Fitting a nanobody to a putative cAMP phosphodiesterase

How can a binder cover a surface where greasy side chains lie among charged and polar ones? It must exclude water from the first kind while leaving the others solvated or suitably paired. That is the problem posed by a patch of helices and loops on a putative class-II cAMP phosphodiesterase from Synechococcales. Every structure and outcome here comes from computation, and none from a laboratory measurement.

The target sequence: MLLVGCRSGRAGLLALPLLALLASPRPLQAAAATEADMLLYTRIAALNVCVALVAEVPFDKAVVIAGETIARVIRGEHDSAIEQLGGQPLSLDELRRGSINSAVLGAAEVCPDQLPESVRRDVEAAVQRVTGSEAIPPPPQPATLPPGDAAN

The starting binder, a nanobody: EVQLVESGGGVVQPGGSLRLSCAASGFSIQSPVMYWYRQAAGIERELIASIRVMGTIIYVDSVKGRFTISRDNSENTMYLQMNSLRAEDTGLYYCASVTNPGWRSIDDFKMYWGQGTLVTVSS

In silico complex, binder last:
Amino acid sequence: MLLVGCRSGRAGLLALPLLALLASPRPLQAAAATEADMLLYTRIAALNVCVALVAEVPFDKAVVIAGETIARVIRGEHDSAIEQLGGQPLSLDELRRGSINSAVLGAAEVCPDQLPESVRRDVEAAVQRVTGSEAIPPPPQPATLPPGDAAN
Amino acid sequence: EVQLVESGGGVVQPGGSLRLSCAASGFSIQSPVMYWYRQAAGIERELIASIRVMGTIIYVDSVKGRFTISRDNSENTMYLQMNSLRAEDTGLYYCASVTNPGWRSIDDFKMYWGQGTLVTVSS
């Protein structure tokens, strides 16, 4: 092993090029959060909100605490990257918003009666928007489907 | 790429049963939100059953007690068991998925659809 400008008198063992000695391992890259990771984080955050509400923590504080916790886990464990969202790093604000939204969606399933009525209605509206009549149309009917009229 | 492929449709008598399959590729069926829709001829597609983010299963009233969703993670497949079928259950059945629900309100909406499988309930 050899450093530039500091050579021992030992021959032969210093044959390694200086460039090879300066080639350090690449920094370890955290893997983007997988679907399984995000499912676990959502469930933890939702339960955290519900536990906090039972403990009489105000709703606004409960969701910020749960959301901040998960946002920082994603930043720390995954370099702010989520696989299903393309794997590009998200800003901390984006992580906070998504983590809060996920926590609220999950809390509405686990402890709906603990949520403010307006929040429960907003969750229902958001679910309806994703699943409603404005969704992408189904593919065309296959040619092998029966005709609509028996006269055919 | 992400694909959903339905199968198991067919012709059945009223009171009969069918089991539909929705095979997923390009993502895990453990995705937190999965759907079954149906579309009868000349009618808008309707949501009939869903699996929500915490695993809660929701059915519309017209199928409650007759239809059952399940998942098999080892086969990466969701199922719809349909019992006590009626003529009004006739239609094209679709599965659909949204990954990372809640994050859709921040990012682009991304819903994946199958091609559909036909169920005909007739005497």

Numbering runs sequentially along each chain, with no antibody scheme. CDR1, CDR2 and CDR3 are the nanobody's variable loops. Each step is compared with the current lead, initially the starting binder.

Does N100G, in CDR3, make the association less stable? Yes, it is predicted to become far less stable. The binder's Asn100 rests against target Gln84, whereas the glycine variant cannot be placed reliably. Glycine removes the side chain and frees the backbone, which may loosen the loop.

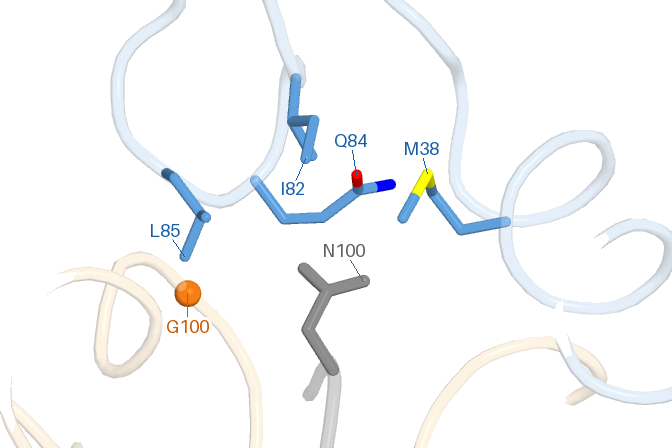
N100G is overlaid on the earlier pose near target Met38, Ile82, Gln84 and Leu85, with the old residue gray, the new orange and the target blue. These views use one predicted model apiece and draw its polar contacts as dashes; a bond that most other predictions lack is treated as absent in the text.

How does M54D in CDR2, with P101M in CDR3, rate as a modification? Very harmful, most likely. The binder's Met54 nestles among target Arg43, Ala46, Gly106, Glu109 and Val110, while its Pro101 only grazes target Ser102 and Leu105. No dependable pose emerges for the variant. Aspartate would plausibly be costly to bury beside the negative Glu109, although either substitution could contribute.

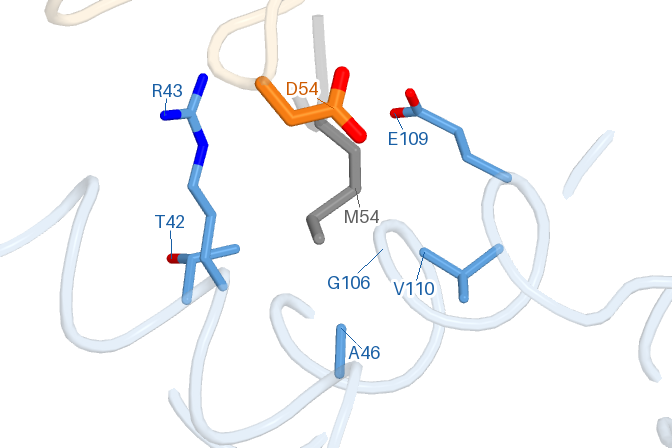
M54D is overlaid on the earlier pose near target Arg43, Ala46, Glu109 and Val110.

Would M54L alone make the binder better? Probably not; it looks worse. Leucine keeps the hydrophobic character, yet methionine's contacts give way to an uncertain placement. This suggests that shape matters too, with a flexible, unbranched chain fitting best between the target's helices.

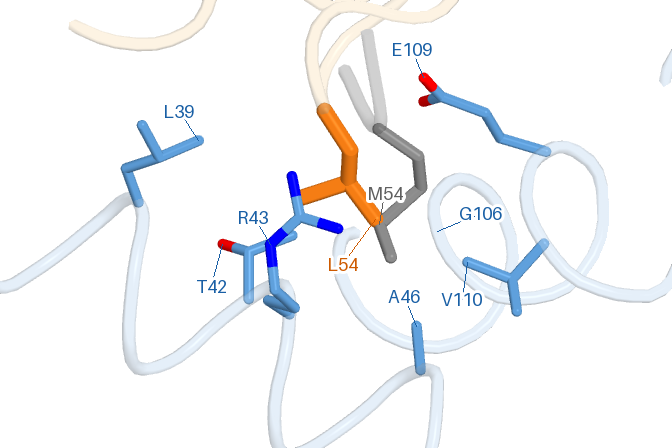
M54L is shown with target Thr42, Arg43, Ala46, Glu109 and Val110.

What is the expected affinity change for G55R, next along CDR2? A decrease. The binder's Gly55 lies at the fringe of target Arg43 and Glu109. Arginine might crowd this spot or repel Arg43, but the variant's pose is too doubtful to tell.

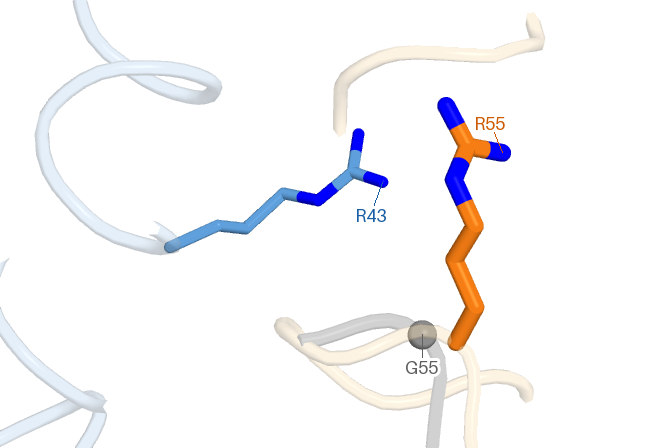
G55R is shown beside target Arg43.

Is it true, as my colleague thinks, that S31H in CDR1 with W103Y in CDR3 binds more poorly than the current lead? Yes, predicted binding is far poorer. The binder's Ser31 merely brushes target Glu35, but its Trp103 fills a largely hydrophobic pocket that includes target Met38, Ile74, Ile82, Leu85 and Leu95. The variant has no convincing pose. Smaller, more polar tyrosine is the likelier culprit, though neither substitution is tested alone.

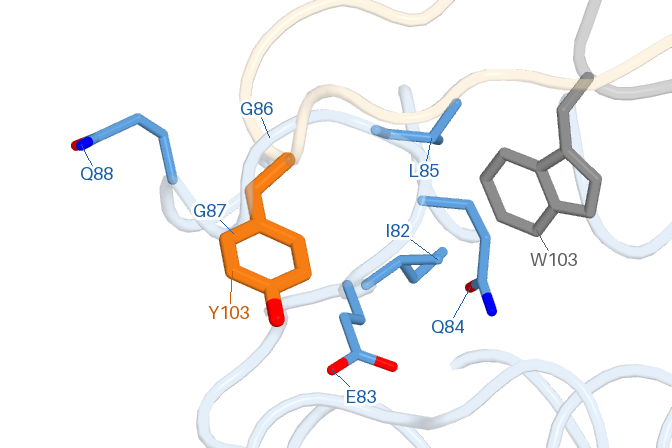
W103Y is overlaid on the earlier pose near target Ile82, Gln84 and Leu85.

Could you tell me whether I29P, in CDR1, is likely to hurt the interaction? No, it is predicted to help. The binder's Ile29 has no steady partner, whereas Pro29 lies against target Met38, Ile82, Gln84 and Leu85. The pose shifts: the backbones of binder Phe27 and Ser28 hydrogen-bond to target Gln84, and binder Gln30 meets target Leu105, while some contacts with target Thr42, Asn101 and Thr131 are lost. Proline's compact ring may both cover the greasy patch and stiffen the loop. This variant becomes the current lead.

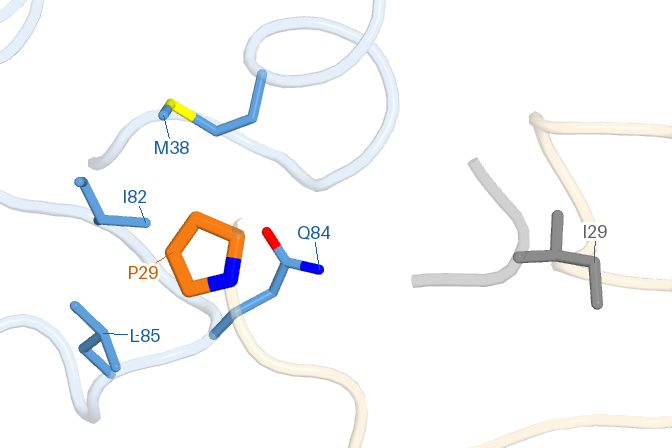
I29P is shown in the new pose, old binder overlaid, with target Met38, Ile82, Gln84 and Leu85.

Does P29H make the association less stable? Yes, modelled stability falls. The binder's His29 leaves proline's patch for target Ala36, and the pose moves again. A few starting contacts return, but the backbone bonds to target Gln84 disappear, supporting the idea that proline organizes CDR1. Pro29 stays.

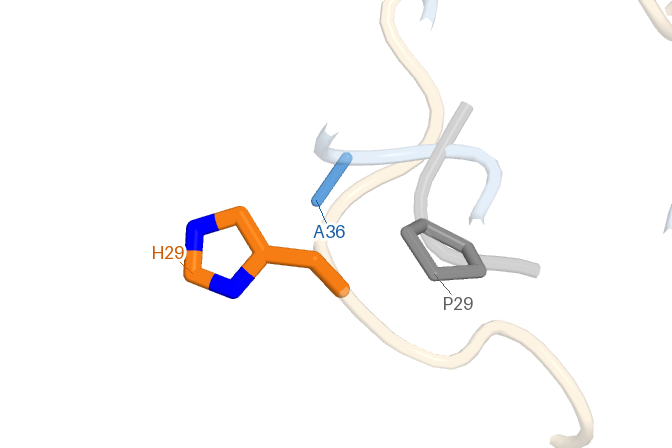
P29H is shown in the new pose, old binder overlaid, with target Ala36.

How does R52M in CDR2, with M111R in CDR3, rate for binding? Very harmful, by prediction. The binder's Arg52 leans on target Glu109, and its Met111 on target Val130 and Thr131. The variant cannot be positioned with confidence. It removes a positive charge from beside an acid and adds one at a mostly nonpolar contact, and either could be costly.

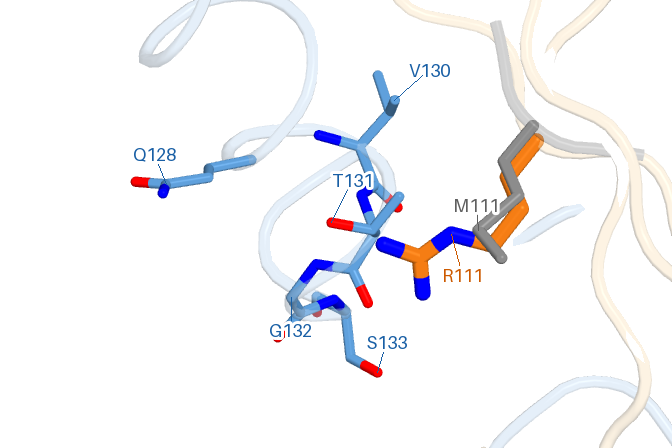
M111R is overlaid on the earlier pose near target Val130 and Thr131.

Would W103F with F109V, both in CDR3, make the binder better? Probably not; it looks much worse. In the current lead, Trp103 occupies its pocket and hydrogen-bonds to target Ser102 and the backbone of target Gly98, while binder Phe109 touches target Leu105 and Ala126. Phenylalanine lacks tryptophan's ring NH, and both substitutions remove bulk. Either loss might explain why no reliable pose remains.

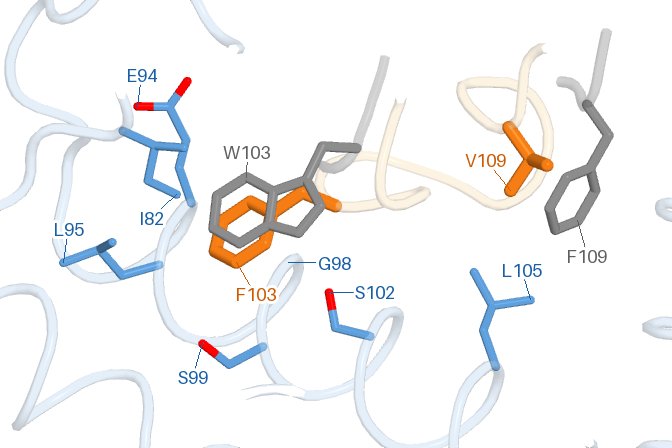
W103F and F109V are shown with target Ile82, Leu95, Gly98, Ser102 and Leu105.

What affinity change is expected for T56Y in CDR2 with V98I in CDR3? A large decrease. The binder's Thr56 hydrogen-bonds to target Glu109 through both backbone and side chain, and its Val98 sits against target Val130. Both replacements are larger and may overfill their sites, but the variant's placement is unresolved.

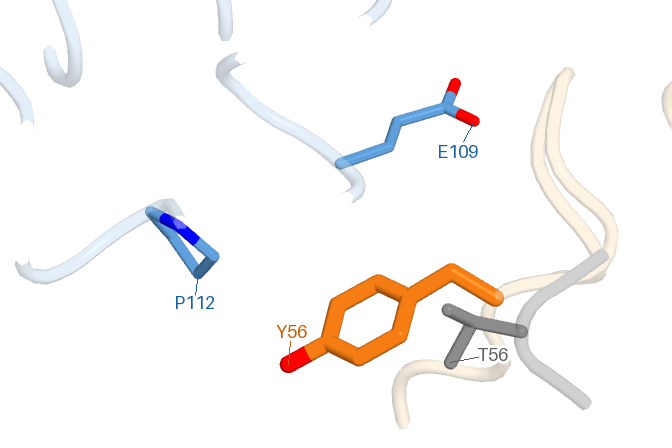
T56Y is shown with target Glu109 and Pro112.

Is my colleague correct that M111N weakens binding relative to the current lead? Yes, the computed loss is large. The binder's Met111 covers target Val130 and Thr131, and with asparagine no trustworthy pose is found. This step isolates the position, and suggests that it needs a long nonpolar side chain.

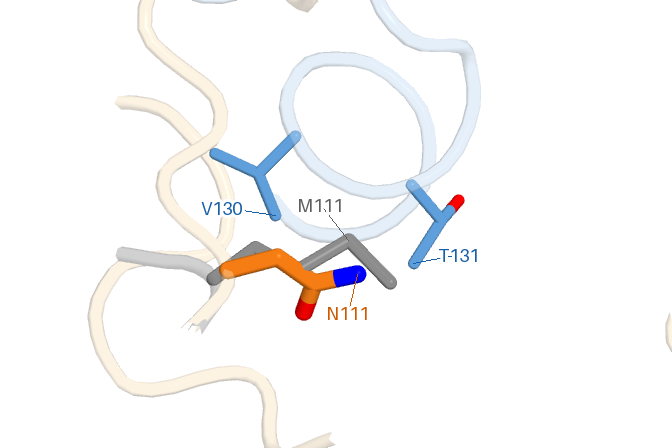
M111N is overlaid on the earlier pose near target Val130 and Thr131.

Could you say whether F27Y with P29E, both in CDR1, is likely to hurt the interaction? Yes, it is predicted to hurt badly. The binder's Phe27 bonds to target Gln84 through its backbone, which tyrosine could in principle still do. Glutamate, however, replaces proline's rigid ring with a charge beside target Met38, Ile82 and Leu85. That seems the likelier cause, but the substitutions come together and the resulting pose is uncertain.

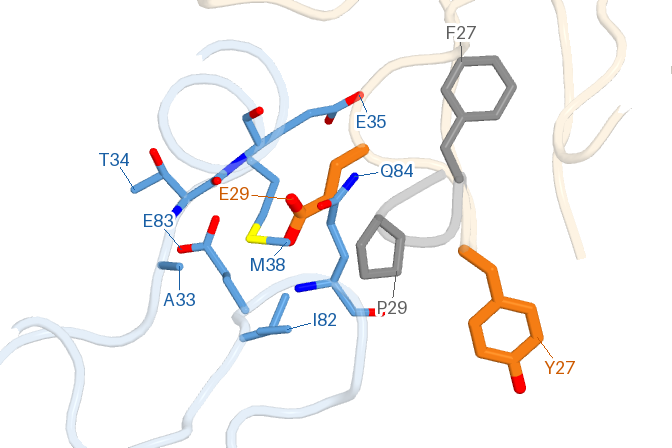
P29E and F27Y are overlaid on the earlier pose near target Glu35, Met38, Ile82 and Gln84.

Does S105D with F109L, both in CDR3, make the association less stable? No, it is predicted to become far more stable. Binder position 105 only skims target Asn101, before and after. The binder's Leu109 keeps target Ala126 and trades Leu105 for Val127. As the pose shifts, binder Gln30 settles against target Ser102, and binder Trp103 gains target Ser99 but loses Leu85. Leucine may fit this helix better than a flat ring, though the credit belongs to the pair. Both join the current lead.

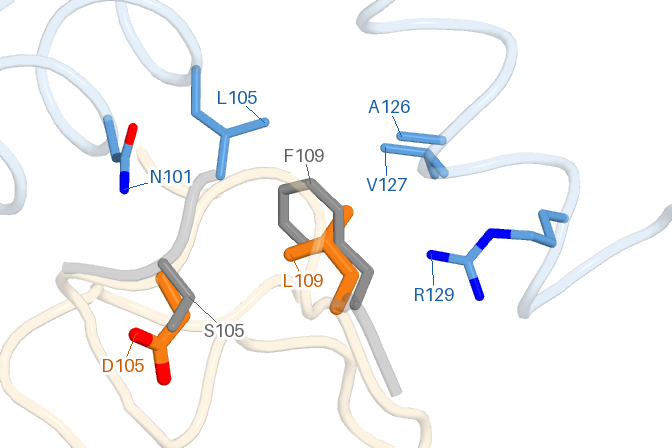
F109L and S105D are shown with target Asn101, Leu105, Ala126 and Val127.

What is the expected affinity change for V33F in CDR1 with T56S in CDR2? An increase. The binder's Val33 makes no lasting contact, whereas Phe33 reaches target Val127. Its Ser56 preserves threonine's hydrogen bonds to target Glu109, and its Trp103 regains target Leu85. Added hydrophobic contact is a plausible cause, though not an isolated one. Both substitutions are carried forward.

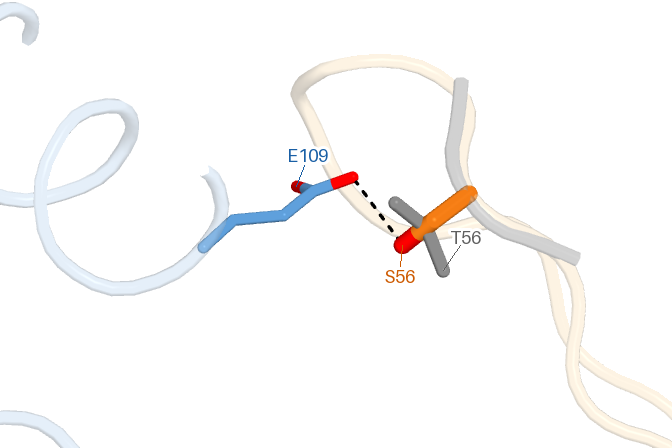
T56S is shown beside target Glu109.

Would Q30N in CDR1 with N100A in CDR3 make the binder better? Probably not; it looks far worse. The binder's Asn30 keeps glutamine's hydrogen bond to target Ser102 but no longer presses against Ser102 or Leu105, perhaps because it is shorter. Its Ala100 loses a faint touch on target Asn101. The pose shifts, and binder Met54 loses target Ala46 and Gly106. The two substitutions' effects cannot be separated, and neither is kept.

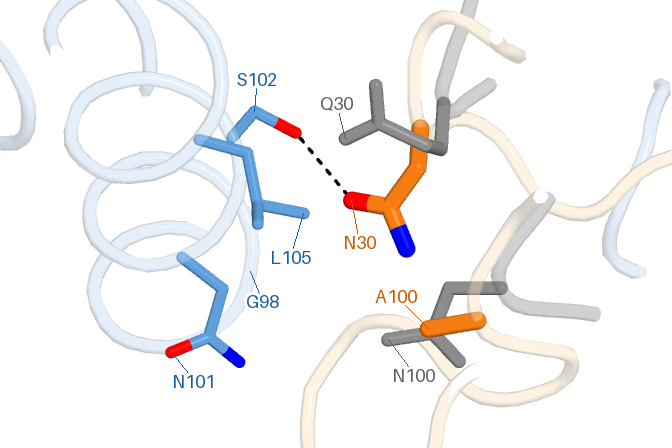
Q30N and N100A are shown with target Gly98, Asn101, Ser102 and Leu105.

Which design ranks best overall? The one carrying I29P, V33F, T56S, S105D and F109L, which ranks far above the start and has a confidently predicted interface.

Its sequence: EVQLVESGGGVVQPGGSLRLSCAASGFSPQSPFMYWYRQAAGIERELIASIRVMGSIIYVDSVKGRFTISRDNSENTMYLQMNSLRAEDTGLYYCASVTNPGWRDIDDLKMYWGQGTLVTVSS

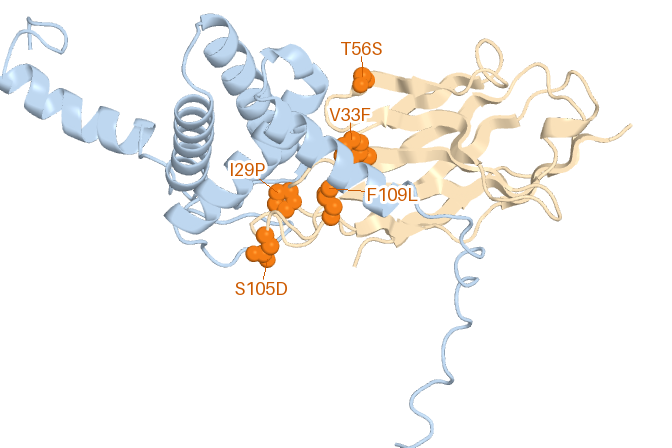
The whole final complex shows the target in pale blue and the binder in pale orange, with side chains that differ from the start as orange spheres.

What does this target want from a binder? The predictions favor hydrophobic anchors of particular shapes: Trp103 in the pocket around target Met38, Ile82 and Leu95, compact Pro29 beside it, and unbranched Met54 between target Ala46 and Val110. They favor nonpolar cover for target Ala126, Val127, Val130 and Thr131, supplied by binder Phe33, Val98, Met111 and Leu109, the last tested alongside Asp105. Among polar contacts, they favor keeping binder Arg52 and a small hydroxyl side chain at position 56 against target Glu109, Gln30 reaching target Ser102 and Leu105, and the CDR1 backbone bonded to target Gln84.

They disfavor leucine at binder position 54, arginine at 55, histidine at 29, glycine at 100 and asparagine at 111. The paired steps also argue, less directly, against shrinking Trp103 or putting charges into the hydrophobic contacts.